The target is the bacterial HTH-type transcriptional repressor CzrA.

Target sequence: MIEKMSSACSLAGMAGKKSPLTEGALELVARRFAVLSEPMRLRLIQALFDGEKNVTTLAEAAGGTQANISRHLQTLTEAHLLQRRKEGLQVFYSIADPSIFQLCELVCGSIEKRLAAQAEAFKKS

Starting minibinder sequence: GREAARAELRRLLAPDVVVTEESADRLLRLAMELADPADAEFARQMHRGIRNQLALPPTEQNREMIRGIQGALTIRFILRQ

Folding the sequences together gives this model.
């Protein structure tokens, strides 16, 4: 069932429809994946799955300096994956796009399945 | 057993089921019955996420966030068999 594919890219571009994504939409999709292609940014996203955190807490959770993670947090915010709010002198970040929860699980699950299959094949050799 | 726990978890994760503090706690208990050690921390993190959203004033954004978390739980514990 074409409509059961969960990825917006897959449904719009791969479902056999005659209208592939426009060049503008393709650029937006490519930008989203480029933003996600950095391990530090993935660690920051995962650290925020249970709620908002300030920069100090995020630096501790992700294993970076505040200066380094602040640049990544800005990139994620500009990409609309995170949002921020100020409270006094502190800045708090939180997930802005709830689709990231499912995207991360789908990708991690696919990778884990492939690694498990590789481990089983090696055990048989 | 585990099949019964998975069936009840699937029911609680259904898109039309309203999540309360009580049902969120039940989701965690059922997920923990199904979890290996790696899944246990994931289940606890998702439970904290739901509880933190429920503690905020109810908005459509907060409900969408909870649905996103429910989707991740469904993928991990229901679809990944």
């Amino acid at each position: 069932m074409i409509e059961k594919m969960s990825s917006a890219c897959s449904l719009a571009g791969m479902a056999g429809k005659k209208s592939p994504l426009t060049e503008g939409a393709l650029e937006l999709v490519a930008r989203r994946f480029a933003v996600l292609s950095e391990p530090m940014r993935l660690r920051l996203i995962q650290a925020l799955f249970d709620g908002e955190k300030n920069v100090t807490t995020l630096a501790e959770a992700a294993g970076g300096t505040q200066a380094n993670i602040s640049r990544h947090l800005q990139t994620l915010t500009e990409a609309h994956l995170l949002q921020r709010r100020k409270e006094g002198l502190q800045v708090f970040y939180s997930i802005a796009d709830p689709s990231i929860f499912q995207l991360c699980e789908l990708v991690c699950g696919s990778i884990e399945k492939r690694l498990a299959a590789q481990a089983e094949a090696f055990k048989k050799s | 057993g585990r099949e019964a726990a998975r069936a009840e978890l699937r029911r609680l994760l259904a898109p039309d089921v309203v999540v309360t503090e009580e049902s969120a706690d039940r989701l965690l208990r059922l997920a923990m019955e199904l979890a290996d050690p790696a899944d246990a921390e994931f289940a606890r993190q998702m439970h904290r996420g739901i509880r933190n959203q429920l503690a905020l004033p109810p908005t459509e954004q907060n409900r969408e966030m909870i649905r996103g978390i429910q989707g991740a739980l469904t993928i991990r514990f229901i679809l990944r068999q």

Nothing here was measured in an experiment: the structures and the effects on binding are all computational predictions.

Round 1 made two substitutions in the binder's fourth helix, G68S and A72I, and the variant ranked far lower than its parent, the starting design. G68 had only grazed the target's P98, F101 and Q102, while A72 rested against F101. With both enlarged, the binder could no longer be placed reliably on the target. This face of the helix may lie too close to CzrA to accept extra bulk, though either substitution could have been responsible. Neither was kept.

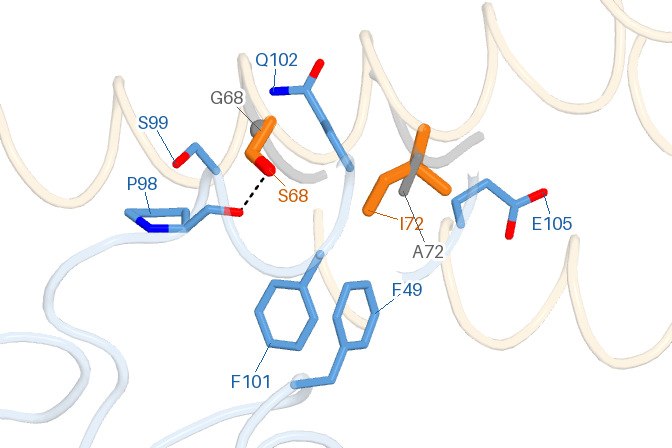
G68S and A72I near the target's P98, F101 and Q102, with old side chains in gray, new ones in orange and target residues in blue. Dashes in these pictures mark polar contacts in a single prediction; the text follows the consensus of the predictions, so the two can differ.

Round 2 tried D39S in the binder's third helix, which left the ranking about where it was. Neither the aspartate nor the serine made a lasting contact with the target, so the negative charge seemed to matter little. Elsewhere, the binder's M46 picked up a contact with the target's F101, to no evident benefit. The starting design remained the parent.

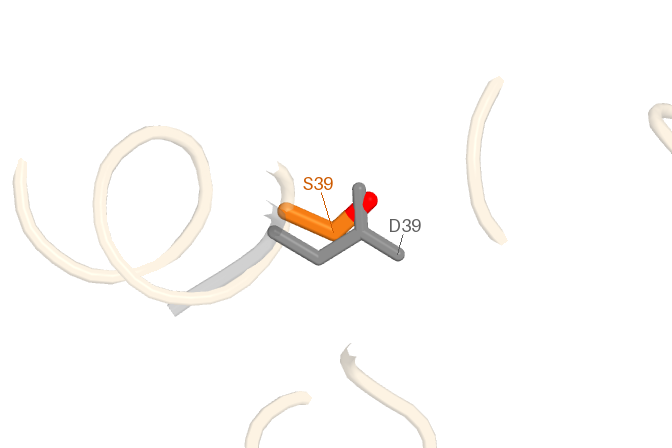
D39S on the binder, with no target residue near enough to show.

In round 3, the binder substitutions G49Y and M65Y together ranked far below the parent and were dropped. G49, in the third helix, had sat just within reach of the target's F49 and D50. M65, in the fourth, had nestled against a hydrophobic patch formed by the target's I95, P98 and F101. The variant had no dependable binding pose. A tyrosine ring might crowd the space beside a glycine, or fit poorly where a flexible methionine had been, but the pair did not separate these possibilities.

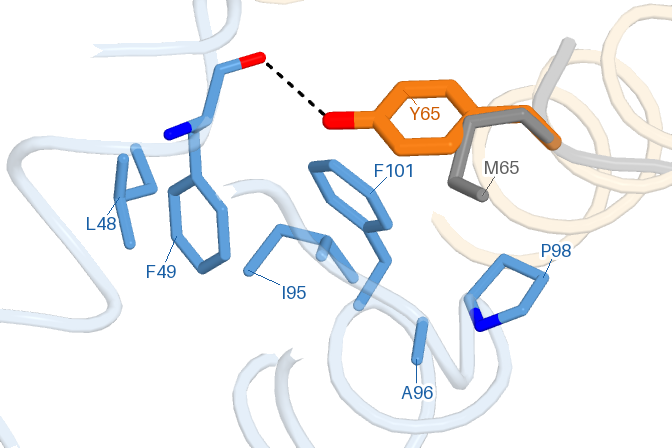
M65Y among the target's F49, I95, P98 and F101.

Round 4 paired Q45M with G68L, and the result ranked much lower. The binder's Q45, in the third helix, had hydrogen-bonded to the backbone of the target's Q46 and leaned on its F49 and D50. Methionine cannot donate that bond, and leucine adds a branched side chain where G68 had none. No convincing complex emerged, and the parent stayed. Since round 1 had also replaced G68, crowding there was a plausible but unproven explanation.

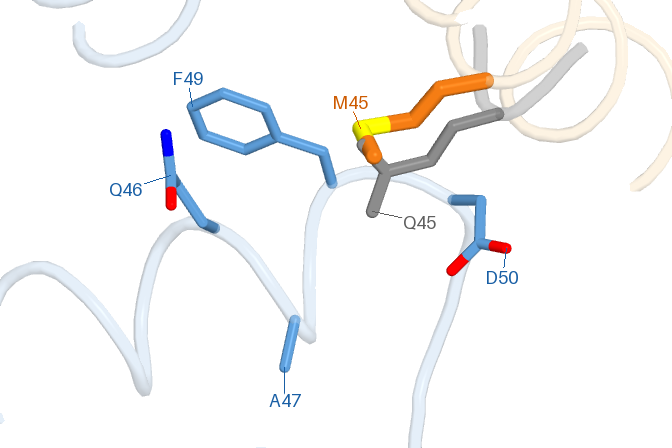
Q45M beside the target's Q46, F49 and D50.

With F42A and R76K, the round 5 design ranked lower than the parent. Both binder positions had engaged the target's E105: F42 lay against it from the third helix, and R76 formed a salt bridge from the fourth. Alanine removes the ring, while lysine keeps the charge but gives up arginine's broad hydrogen-bonding tip. A looser hold on E105 would make sense, although the variant's pose was too uncertain to confirm it. The pair was set aside.

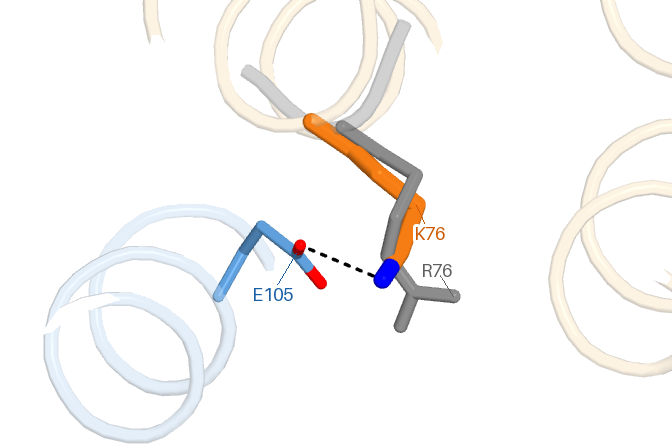
R76K next to the target's E105.

Round 6 combined L27M and F42Y, and this design ranked higher. At binder position 42, tyrosine preserved the ring's contact with the target's E105 and added a hydrogen bond to it, a natural pairing for a hydroxyl and a glutamate. Position 27, in the binder's second helix, had no persistent target contact as either leucine or methionine. The new bond was the more visible explanation, but F42Y was not tested alone. Both substitutions passed into the new parent.

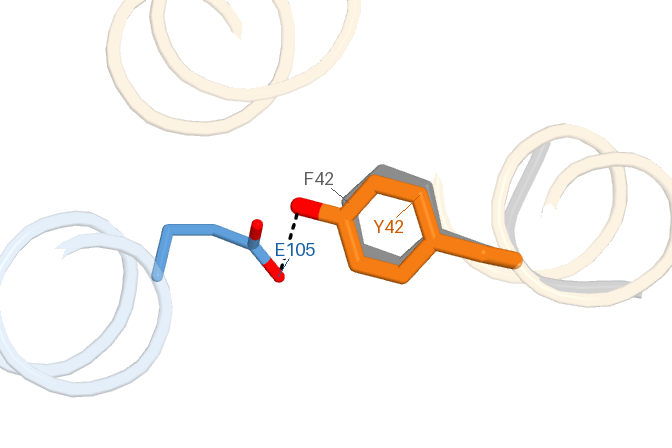
F42Y alongside the target's E105.

A38P, in round 7, made no real difference to the ranking. This position in the binder's third helix did not engage the target before or after. Proline often disrupts a helix, but it is better tolerated near the beginning of one, which may have been the case here. The substitution was not carried forward.

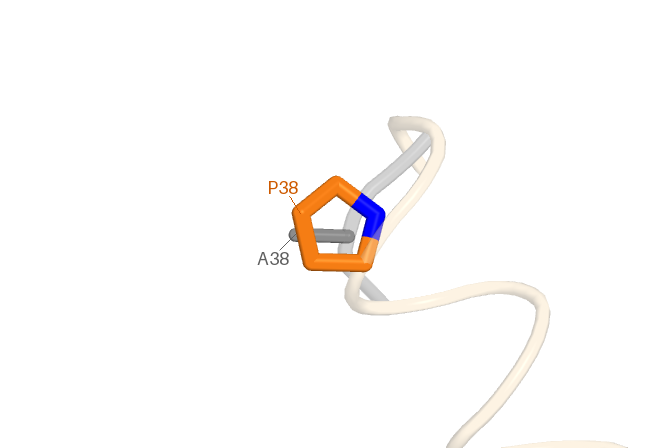
A38P on the binder, with no target residue within drawing range.

Round 8 introduced Q53R in the third helix and ranked above the parent. The binder's glutamine had made no stable contact, whereas the arginine hydrogen-bonded to the backbone of the target's L48 and F49. Arginine is longer and carries several donors suited to backbone carbonyl oxygens, so it probably bridged a gap that glutamine could not. The binder's M65 also gained a contact with the target's D97. This design became the parent, now carrying L27M, F42Y and Q53R.

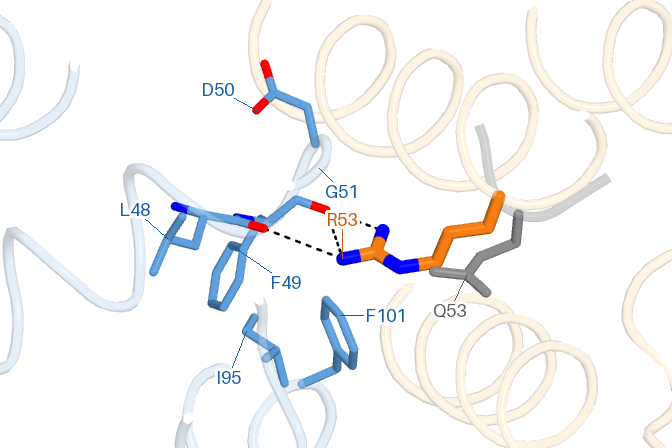
Q53R near the target's L48, F49, D50 and G51.

Round 9 tested Q61R in the fourth helix, and the variant ranked about level with the parent. The binder's Q61 already hydrogen-bonded to the target's Q83. Arginine kept that partner and also reached the backbone of the target's A96. The extra bond brought no clear advantage, perhaps because fixing a long, well-hydrated side chain in place has its own cost. Q61 was retained.

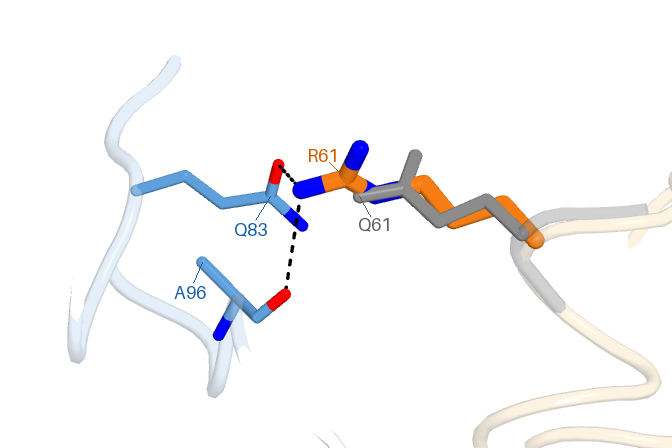
Q61R with the target's Q83 and A96.

M65G and I75F came together in round 10, ranking far lower. In the parent's fourth helix, M65 lay across the target's I95, A96, D97 and P98, and I75 fitted against its Q102, E105 and L106. The variant could not be docked with confidence. Glycine strips away the methionine's packing surface and tends to weaken helices, while phenylalanine needs a larger, flatter space than isoleucine. Either could have upset the fit, and both were discarded.

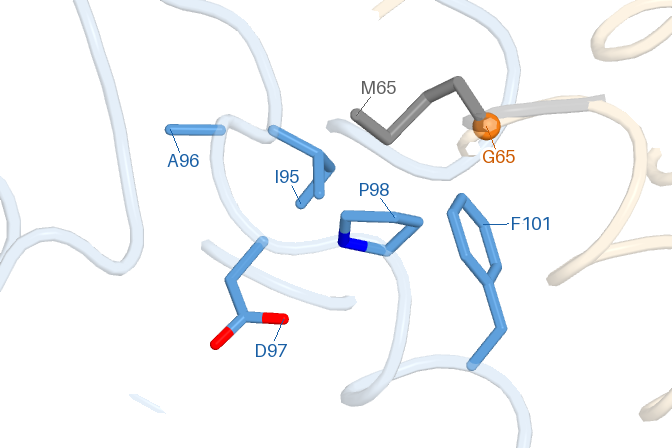
M65G opposite the target's I95, A96, D97 and P98.

Round 11, with Y42V and M65R, also ranked well below the parent, by a large margin, and was not kept. No trustworthy pose was found, so any explanation rests on the parent's contacts. At binder position 42, valine has neither the ring nor the hydroxyl that had met the target's E105. At position 65, arginine would bring a charge to the target's nonpolar I95 and P98, even with its acidic D97 nearby. How much each contributed remained unknown.

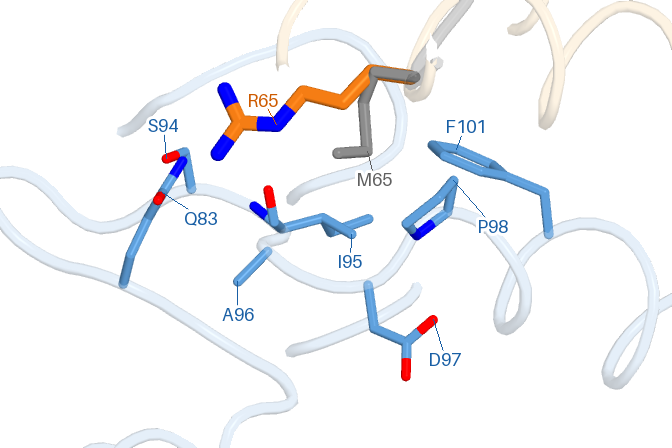
M65R laid onto the parent's pose, near the target's I95, A96, D97 and P98.

Round 12 made Y42F and R53Y, and the design ranked lower. The binder's F42 still touched the target's E105 but could not hydrogen-bond to it. Its Y53 lost arginine's bonds to the backbone of the target's L48 and F49, and merely brushed I95. Elsewhere, binder R80 gained a contact with target G109, and binder M65 lost the one with target D97. The drop was consistent with giving up the hydrogen bonds acquired in rounds 6 and 8, and the parent kept Y42 and R53.

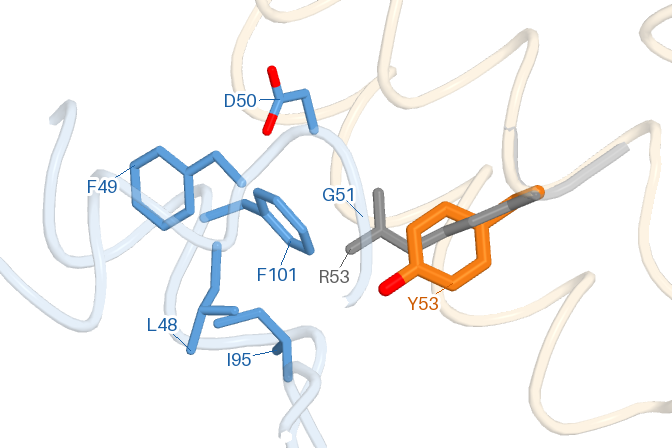
R53Y near the target's L48, F49 and I95.

In round 13, the neighboring third-helix substitutions Q45L and M46V ranked much lower and were rejected. The binder's L45 still lay against the target's F49 and D50, but the hydrogen bond to the backbone of the target's Q46 was gone. The binder's V46 touched F49, as methionine had. These modest contact changes did not readily explain so large a fall. Valine is shorter than methionine and less comfortable in a helix, and either branched side chain might have fitted less snugly.

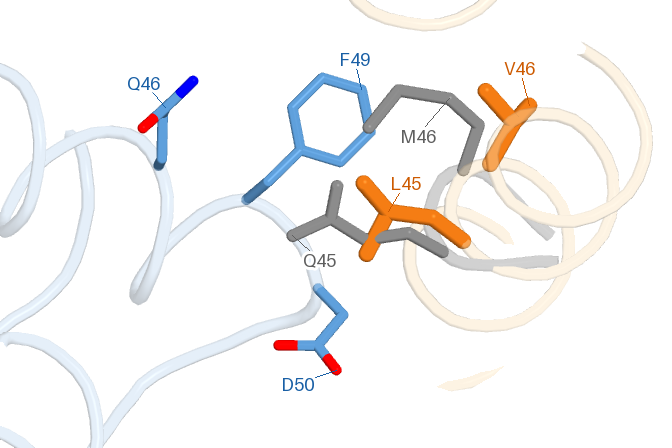
The binder's Q45L and M46V facing the target's Q46, F49 and D50.

Round 14 made the single substitution G71A in the fourth helix, which ranked lower than the parent. The binder's glycine had scarcely reached the target's Q102, whereas alanine pressed against it. More contact was therefore no improvement, even from a residue that usually favors helices. The added methyl group may have kept the helix from settling close to the target. G71 stayed.

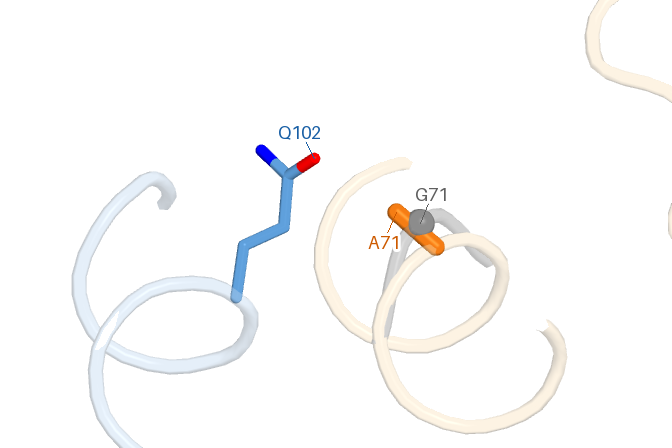
G71A beside the target's Q102.

Round 15 brought Q45M together with H47Y, and the ranking was essentially unchanged. The binder's M45 kept the contact with the target's F49 but lost those with Q46 and D50. Binder position 47, also in the third helix, had no regular target contact in either form. Unless H47Y compensated, the hydrogen bond from Q45 was dispensable. That pointed more toward G68L in round 4, and toward M46V or leucine's shape in round 13. The parent was retained.

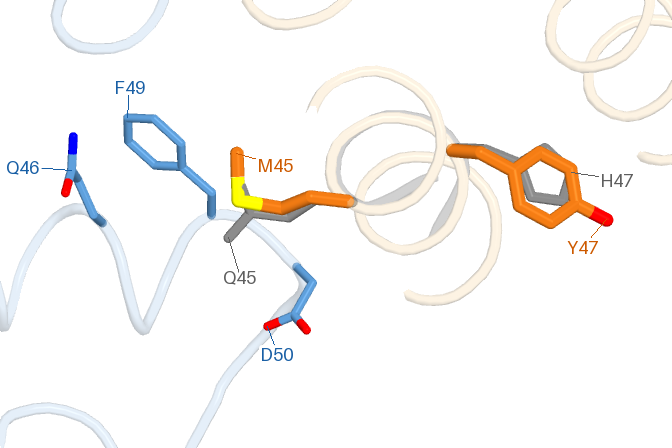
Q45M and H47Y, shown with the target's Q46, F49 and D50.

Round 16 tried G1S and A31M, and the variant ranked higher, becoming the parent. Position 1 lay in a loop at the binder's N-terminus and position 31 in its second helix. Neither held a contact with the target before or after, so the interface did not explain the gain. Methionine might have improved the binder's internal packing, but that is conjecture, and the substitutions were not tested separately.

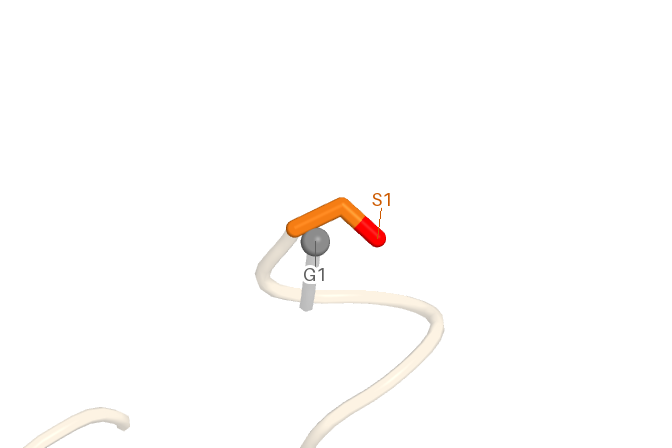
G1S on the binder, with no target residue close enough to appear.

That design was the best overall. Carrying G1S, L27M, A31M, F42Y and Q53R, it ranked far higher than the starting design and had a confidently predicted interface.

Final sequence: SREAARAELRRLLAPDVVVTEESADRMLRLMMELADPADAEYARQMHRGIRNRLALPPTEQNREMIRGIQGALTIRFILRQ

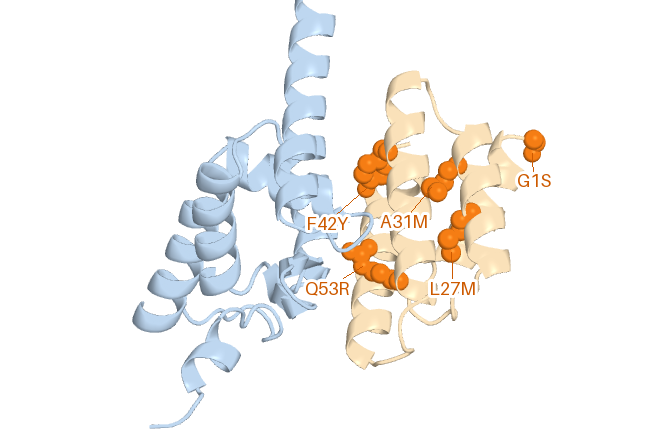
The whole final complex, with the target in pale blue, the binder in pale orange and side chains that differ from the start as orange spheres.

For CzrA, the predictions favor a binder whose third and fourth helices combine close hydrophobic packing with well-placed polar groups. The packing comes from the binder's M46 on the target's F49, M65 on the stretch from I95 to P98, I69 and A72 on F101, and I75 on Q102, E105 and L106. Nonpolar side chains of about these sizes and shapes look safest. Every variant that replaced M46, M65, A72 or I75 ranked far lower, though each carried a second substitution.

Around the target's E105, the favored arrangement is a hydrogen-bonding tyrosine at binder position 42 and salt-bridging arginines at 76 and 80, with R80 also reaching the target's E112. Near the target's L48 to D50, it is a long hydrogen-bond donor at binder position 53, where arginine alone improved the ranking. The binder's R48 and N52, never varied, add a salt bridge and a backbone hydrogen bond to the target's D50. Its Q45 and Q61 bond to the target's Q46 and Q83 but appear more forgiving, tolerating methionine and arginine respectively.

The predictions argue against adding bulk at binder position 71, and probably at 68 and 72, with weaker evidence at 49. They also disfavor giving up the hydrogen bonds of Y42 and R53 together. An added contact did not always improve predicted binding, and where the fourth helix passes the target's F101 and Q102, the smallest side chains fared best.